The surface this binder covers is a patch of beta strands, the loops beside them and a few helical residues, with exposed nonpolar side chains among serines and arginines. It belongs to a GreA/GreB family elongation factor from Ramlibacter, and the binder is a 65-residue miniprotein with three helices.

Target sequence: MQSFVPRPPGRIVTQTDYVHLTRLLREGGPELPGASEVELALREGVLLASSSVAPGVVTMGAQVFLVGDADEPPTQVTLVYPQDADSASGRISVLSPLGAGLFGLSVGETASWRAFGRVHSARIVSVLAKHANARGVAP

Starting binder sequence: MDEADRLYERLKALSPEIRRAALLFMWNHGPDDPDEEEQEEFARRFLEFIREEERELEARRRAAQ

Every structure and every verdict on binding here comes from computation, and none from experiment.

The binder's first helix, its third helix and the loop after its second helix gather around the target's Phe116, while the second helix lies across Val77, Ile92 and Leu98. Throughout, residues numbered above 65 belong to the target, and all others named belong to the binder. Each mutant is built on and compared with the reference, the best design so far, which at first is the starting binder.

The first mutant changes Asp5 to Gln and Arg20 to Gln. Asp5 forms a salt bridge with the target's Arg118, and Arg20 hydrogen bonds to the backbone of Gln76. The pair is expected to hurt, and no reliable bound structure emerges. Losing either polar contact could be responsible, but the two cannot be separated here.

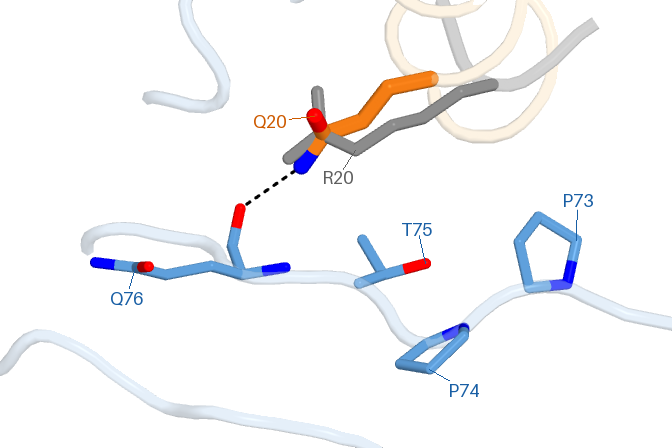
Arg20 to Gln near the target's Thr75 and Gln76, with the old side chain gray, the new one orange and target residues blue. Here and below, any dashes link polar atoms that lie close in one sampled model; some don't hold up in repeat predictions, and the text doesn't count them.

Next comes Tyr8 to Arg. The tyrosine, on the first helix, rests against Arg118 and His120 and hydrogen bonds to His120 and the Ala115 backbone. Predicted affinity falls. The binder cannot be placed with confidence, but a flexible cation beside Arg118 is plausibly a poor substitute for a flat ring with a hydroxyl.

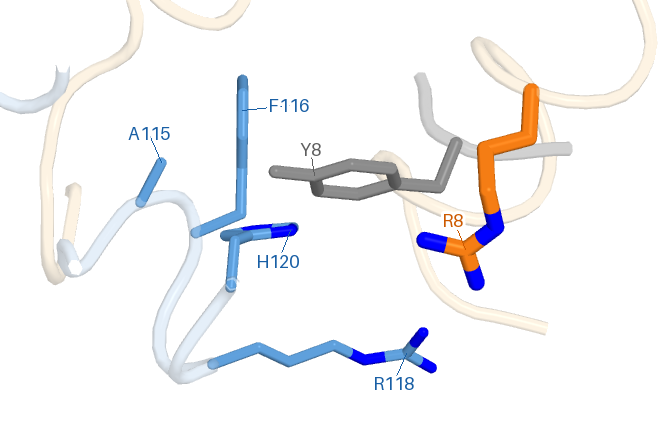
Tyr8 to Arg beside the target's Ala115, Phe116, Arg118 and His120.

Glu3 to Tyr alters a first-helix residue that leans on Phe116. The mutation is predicted to be harmless but no improvement, so the reference stays. Tyr3 still touches Phe116, Ala4 reaches Arg118, and Asp32 gains a backbone hydrogen bond to Phe116. Tyr8, however, loses its hydrogen bonds and its contact with Arg118, so gains and losses may cancel.

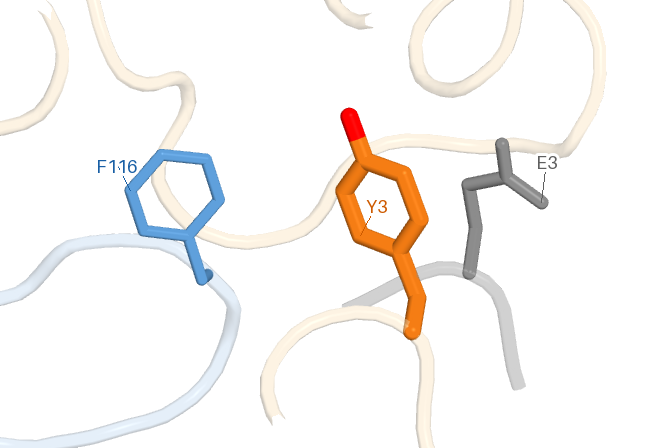
Glu3 to Tyr with the target's Phe116.

Gly30 to Leu adds a side chain in the binder's loop, where the glycine only grazes Pro97, Ala115 and Phe116. This is predicted to destabilize the complex, and the binding geometry becomes uncertain. There may be little room here, or the loop may need a backbone shape that glycine adopts most easily.

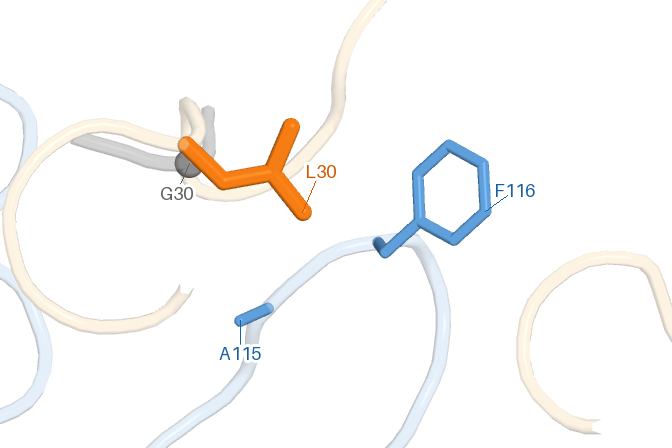
Gly30 to Leu next to the target's Ala115 and Phe116.

Ala4 to Glu is paired with Asp32 to Gly. Ala4 touches Phe116, and Asp32, in the loop, lies against Arg114 in a salt bridge. Predicted affinity rises sharply, and both mutations enter the reference. Glu4 contacts Phe116 and Gly117, Gly32 makes a backbone hydrogen bond with Gly117, and Tyr8 gains one to the Phe116 backbone, though Glu3 loses its packing there. A closer fit around this target loop seems to outweigh the salt bridge, but neither mutation can be credited alone.

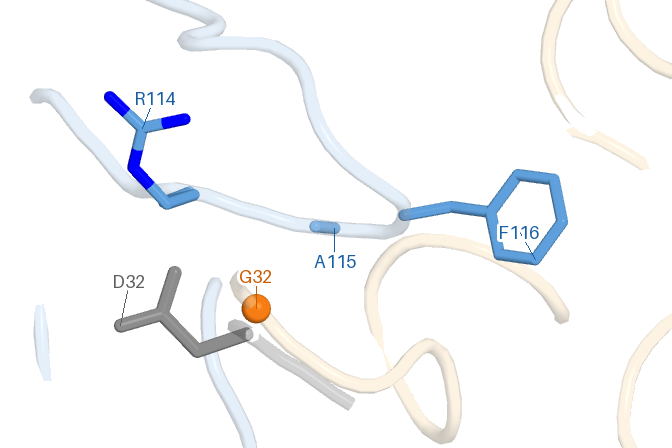
Asp32 to Gly with the target's Arg114, Ala115 and Phe116.

The next mutant combines Asn28 to Asp with Phe49 to Trp. Asn28, on the second helix, touches Ile92 and hydrogen bonds to Ser87 and the Ser93 backbone, while Phe49, on the third, covers Ser87 and Ala88. The combination is predicted to be very harmful and yields no dependable model of the complex. Aspartate lacks the amide's hydrogen bond donor and tryptophan needs more room, and either could matter.

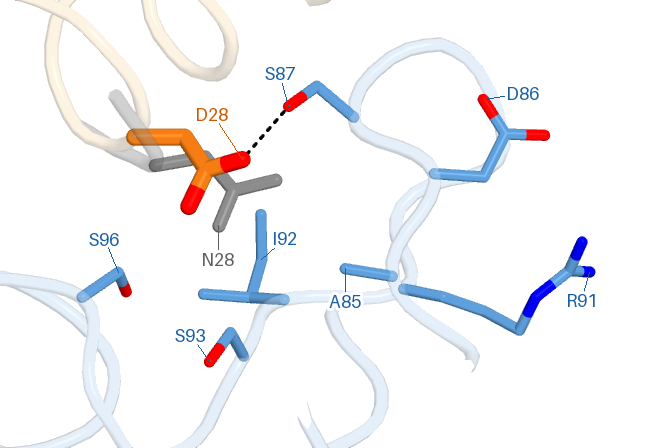
Asn28 to Asp among the target's Ser87, Arg91, Ile92 and Ser93.

Tyr8 to Lys and Phe42 to Trp change two rings that touch Phe116, the tyrosine also bonding to Ala115, Phe116 and His120. Predicted affinity falls steeply, leaving the new contacts unknown. Lysine probably cannot reproduce the tyrosine's network, and tryptophan may crowd Phe116.

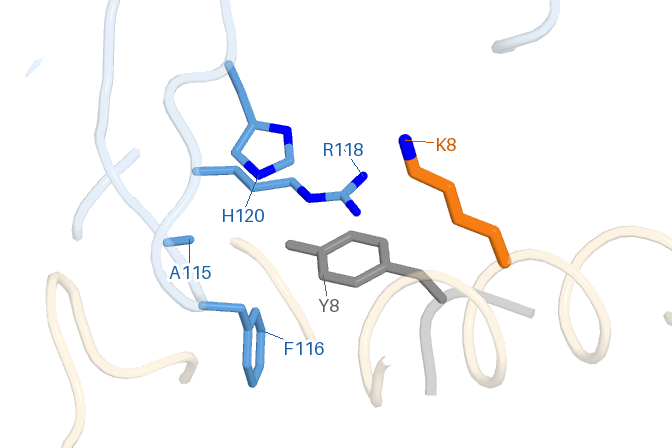
Tyr8 to Lys beside the target's Phe116, Arg118 and His120.

Phe42 to Leu, on its own, shrinks that third-helix contact with Phe116. It is expected to hurt a great deal. Leu42 still reaches Phe116, but Tyr8 and Pro31 lose their hydrogen bonds to the Phe116 backbone, and Trp27 loses one to His120. The phenylalanine may hold the target loop in position for its other partners, which a nonpolar side chain of a different shape need not do.

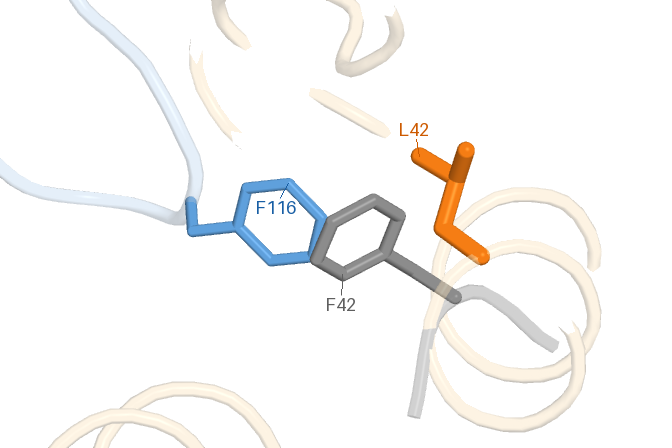
Phe42 to Leu with the target's Phe116.

Trp27 to Gly removes a second-helix side chain that lies against Leu98, Trp113 and His120 and hydrogen bonds to the histidine. The mutation is predicted to stabilize the complex and joins the reference. Gly27 keeps the position's backbone hydrogen bond with Leu98 and adds one to Ser96. Arg20 now meets Thr75, Met26 meets Ala115, and Asp33 forms a salt bridge with Arg114. The bulky indole may have kept the helix from settling onto the target.

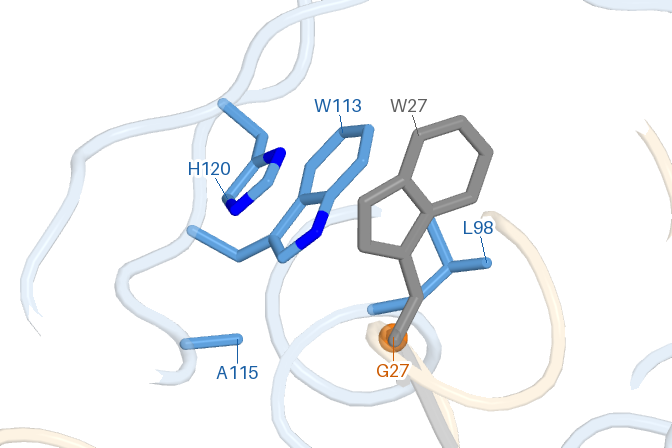
Trp27 to Gly near the target's Leu98, Trp113 and His120.

Asn28 to Gln lengthens an amide that now hydrogen bonds to Ser87 and the backbones of Arg91 and Ser93 while touching Ile92. Predicted affinity falls a long way, and the binder finds no well-defined placement. Glutamine offers the same bonding groups, so the cause is unclear, though its extra reach may be awkward in this particular sequence.

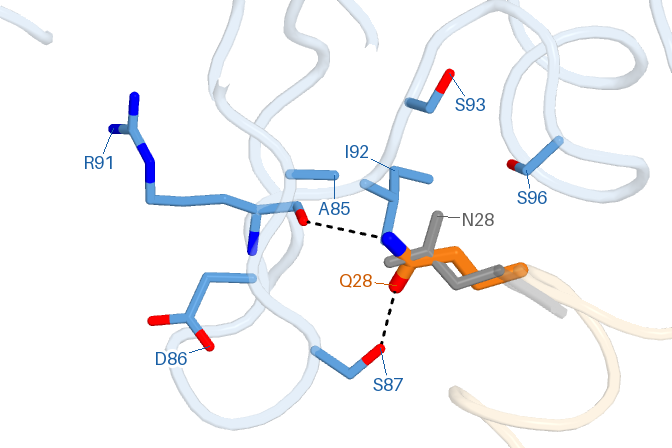
Asn28 to Gln among the target's Ser87, Arg91, Ile92 and Ser93.

Met26 to Glu comes with Glu53 to Thr. Met26, on the second helix, nestles against Ala115 and Phe116, and Glu53, on the third, touches Ala88. Together they are predicted to destabilize the complex severely, with no trustworthy structure to inspect. A charge against nonpolar groups is one likely cost, and threonine's poor fit to helices is another.

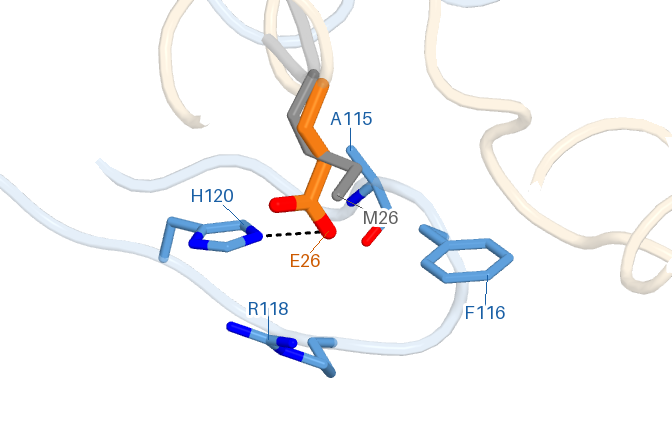
Met26 to Glu beside the target's Ala115 and Phe116.

Four mutations arrive together: Arg20 to Ile, Leu24 to Val, Gly27 to Pro and Pro34 to Ser. Arg20 touches Thr75, Leu24 spans Thr75, Val77 and Ile92, Gly27 bonds to Ser96 and Leu98, and Pro34 rests on Phe116. The set is expected to hurt badly, and its contacts cannot be assigned. Proline could distort the second helix, but the other three also disturb packing residues.

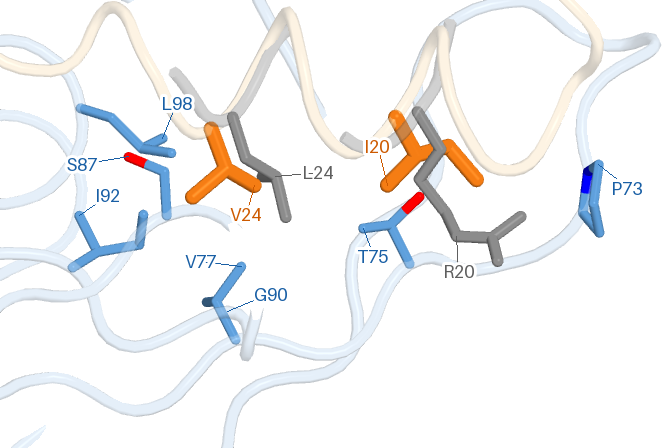
Leu24 to Val and Arg20 to Ile, overlaid on the reference's pose, near the target's Thr75, Val77 and Ile92.

Asp5 to Trp and Leu24 to Thr replace the salt bridge partner of Arg118 and the leucine that covers Thr75, Val77 and Ile92. A large fall in predicted affinity follows. The binder shifts, with Trp5 on His120 and Thr24 against Ser87, Gly90, Arg91 and Ile92. New salt bridges join Asp2 to Arg118 and Lys12 to Glu72, and Arg20 bonds to Gln76. These apparently cannot repay the loss of Glu4 on Gly117, Leu7 on Phe116 and the Tyr8 bond to Ala115.

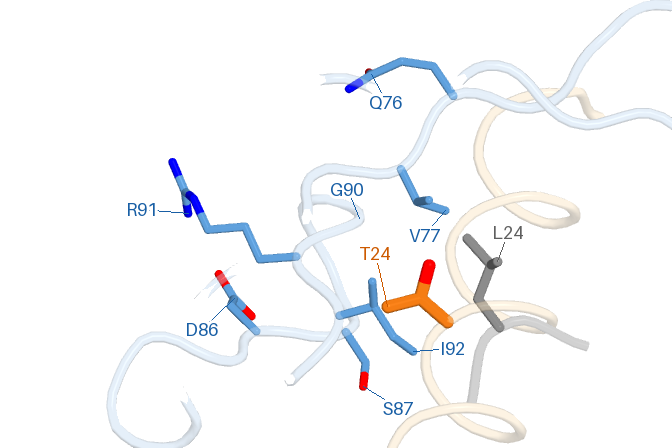
Leu24 to Thr with the target's Val77, Ser87, Gly90 and Ile92.

Another mutant joins Tyr8 to Leu with Gln39 to Trp. Tyr8 ties together Ala115, Phe116, Arg118 and His120, and Gln39 touches Phe116 from the third helix. This is predicted to be strongly harmful. Trp39 keeps the Phe116 contact and Gly32 gains a backbone bond there, but Leu8 only brushes Arg118, and Glu4, Leu7 and Met26 lose packing on Gly117, Phe116 and Ala115, respectively. The missing tyrosine network is a likely cause, though Trp39 may contribute.

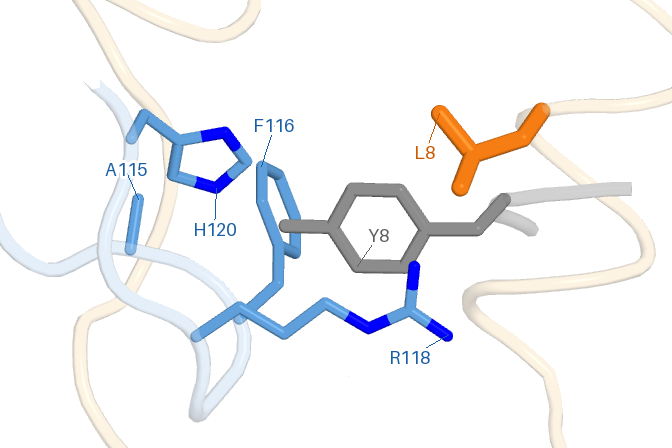
Tyr8 to Leu near the target's Ala115, Arg118 and His120.

Tyr8 to Phe removes the hydroxyl from that same network, while Gly30 to Met enlarges the loop residue that skims Pro97, Ala115 and Phe116. The pair is expected to hurt greatly, and no convincing arrangement is found. Lost hydrogen bonds or a crowded loop could each explain it, so the hydroxyl's own worth remains open.

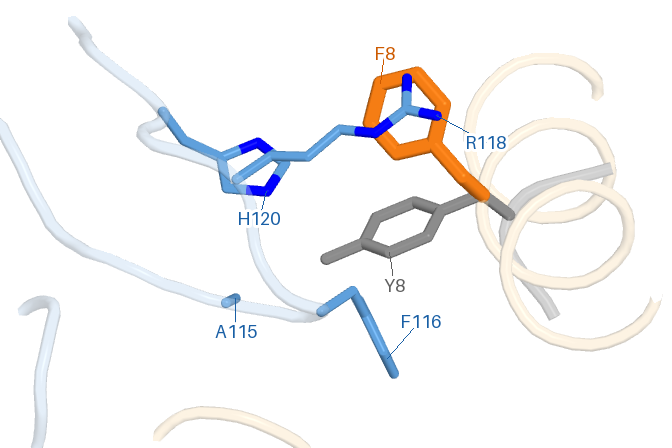
Tyr8 to Phe with the target's Ala115, Phe116 and His120.

Leu24 to Val now appears alone, shortening the side chain that lies over Thr75, Val77 and Ile92. Predicted affinity falls sharply. Val24 touches Ser87 instead, Met26 leaves Ala115, and Asn28 loses its bond to the Arg91 backbone. Valine, like threonine, is short and branches close to the backbone, and it probably cannot span the strands as leucine does.

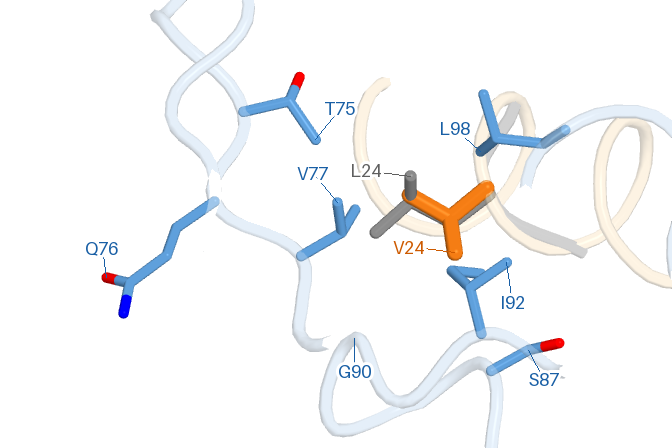
Leu24 to Val near the target's Thr75, Val77, Ser87 and Ile92.

The next mutant carries Tyr8 to Lys, Gly30 to Ile, Gly32 to Ile and Phe42 to Tyr. Both rings contact Phe116, Gly30 lies at its edge, and Gly32 bonds to the Gly117 backbone. The changes are predicted to destabilize the complex greatly, and the binding mode is unresolved. Two branched side chains may strain the loop, but too much changes at once to assign blame.

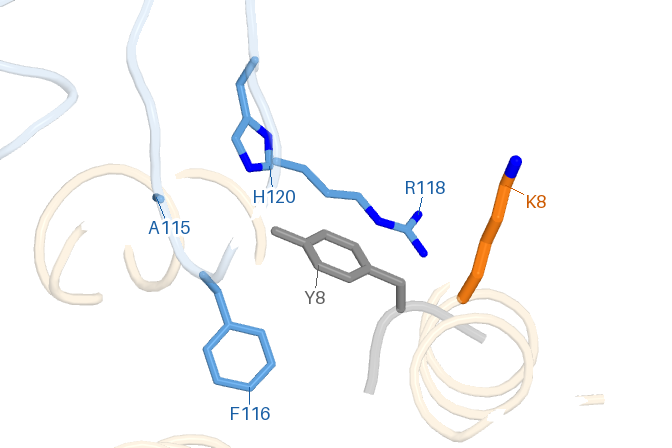
Tyr8 to Lys, overlaid on the reference's pose, beside the target's Phe116, Arg118 and His120.

Arg20 to Val and Gly27 to Ser both sit on the second helix, where Arg20 meets Thr75 and the Gly27 backbone bonds to Ser96 and Leu98. They are predicted to be very harmful, and the model gives no firm contacts. Even a small side chain might obstruct the close approach that glycine allows, or valine might weaken the helix and its contact with Thr75.

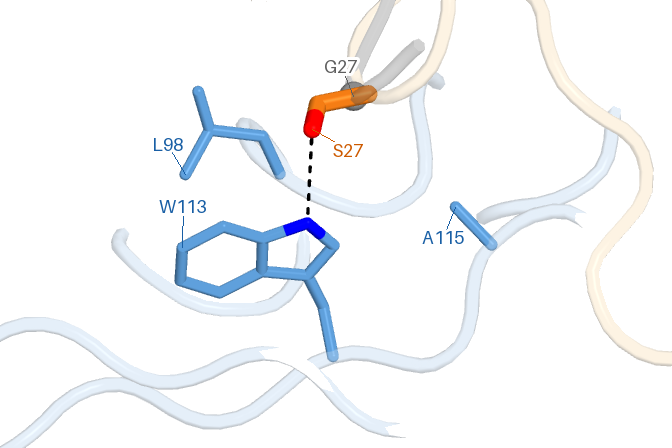
Gly27 to Ser near the target's Leu98, Trp113 and Ala115.

Another combination brings Glu3 to Ile, Asp5 to Glu, Asn28 to Gln and Glu48 to Ala. Glu3 scarcely reaches Phe116, Asp5 pairs with Arg118, Asn28 bonds to Ser87, Arg91 and Ser93, and Glu48 has no lasting target contact. The set is expected to help, and all four enter the reference.

Gln28 keeps the asparagine's contacts, Ile3 and Glu5 only graze Phe116 and Arg118, respectively, and Ala48 stays out of the interface. The Gly32 backbone gains a hydrogen bond to Arg114, while Leu24 loses Ile92, Gly27 loses Ser96 and Asp33 loses its salt bridge. These contacts do not readily explain the gain. Since Asn28 to Gln alone is predicted to be very harmful in the same reference, its effect appears to depend on the accompanying mutations.

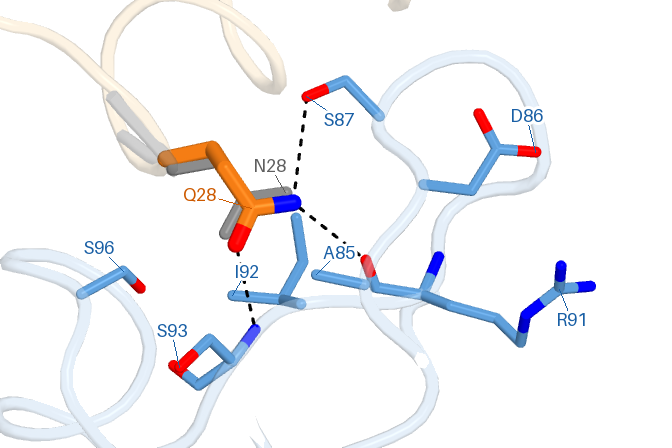
Asn28 to Gln with the target's Ser87, Arg91, Ile92 and Ser93.

This mutant is the best design overall, with a confidently modelled interface and a predicted affinity far above the start. It carries Ile3, Glu4, Glu5, Gly27, Gln28, Gly32 and Ala48 in place of the original residues.

Final binder sequence: MDIEERLYERLKALSPEIRRAALLFMGQHGPGDPDEEEQEEFARRFLAFIREEERELEARRRAAQ

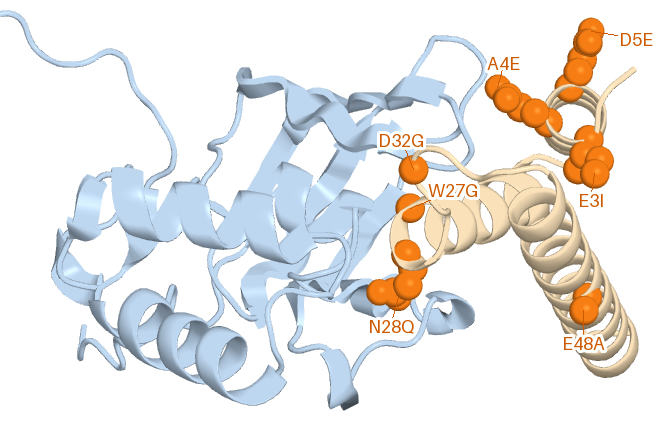
The final complex, with the target pale blue, the binder pale orange and side chains that differ from the start as orange spheres.

The predictions favor a binder that encloses the target's Phe116 and hydrogen bonds to the backbone around it. Glu4, Leu7, Tyr8, Met26, Pro31, Pro34, Gln39 and Phe42 form that enclosure, with Glu4 also pairing with Arg118. Tyrosine suits position 8 by supplying both packing and hydrogen bonds, and phenylalanine is preferred to leucine at 42. Along the second helix, the predictions favor leucine's nonpolar reach at 24, glycine at 27 against the Leu98 backbone, and a neutral amide at 28 whose best length depends on the rest of the sequence. Phe25 and Phe49 complete the interface at Ser87.

The best predicted designs also keep glycine at loop positions 30 and 32. The clearest things to avoid are arginine at 8, a short branched residue at 24 and bulk at 30. Negative charge at 26 or 28 and proline at 27 also look unfavorable, although that evidence comes only from combined mutations.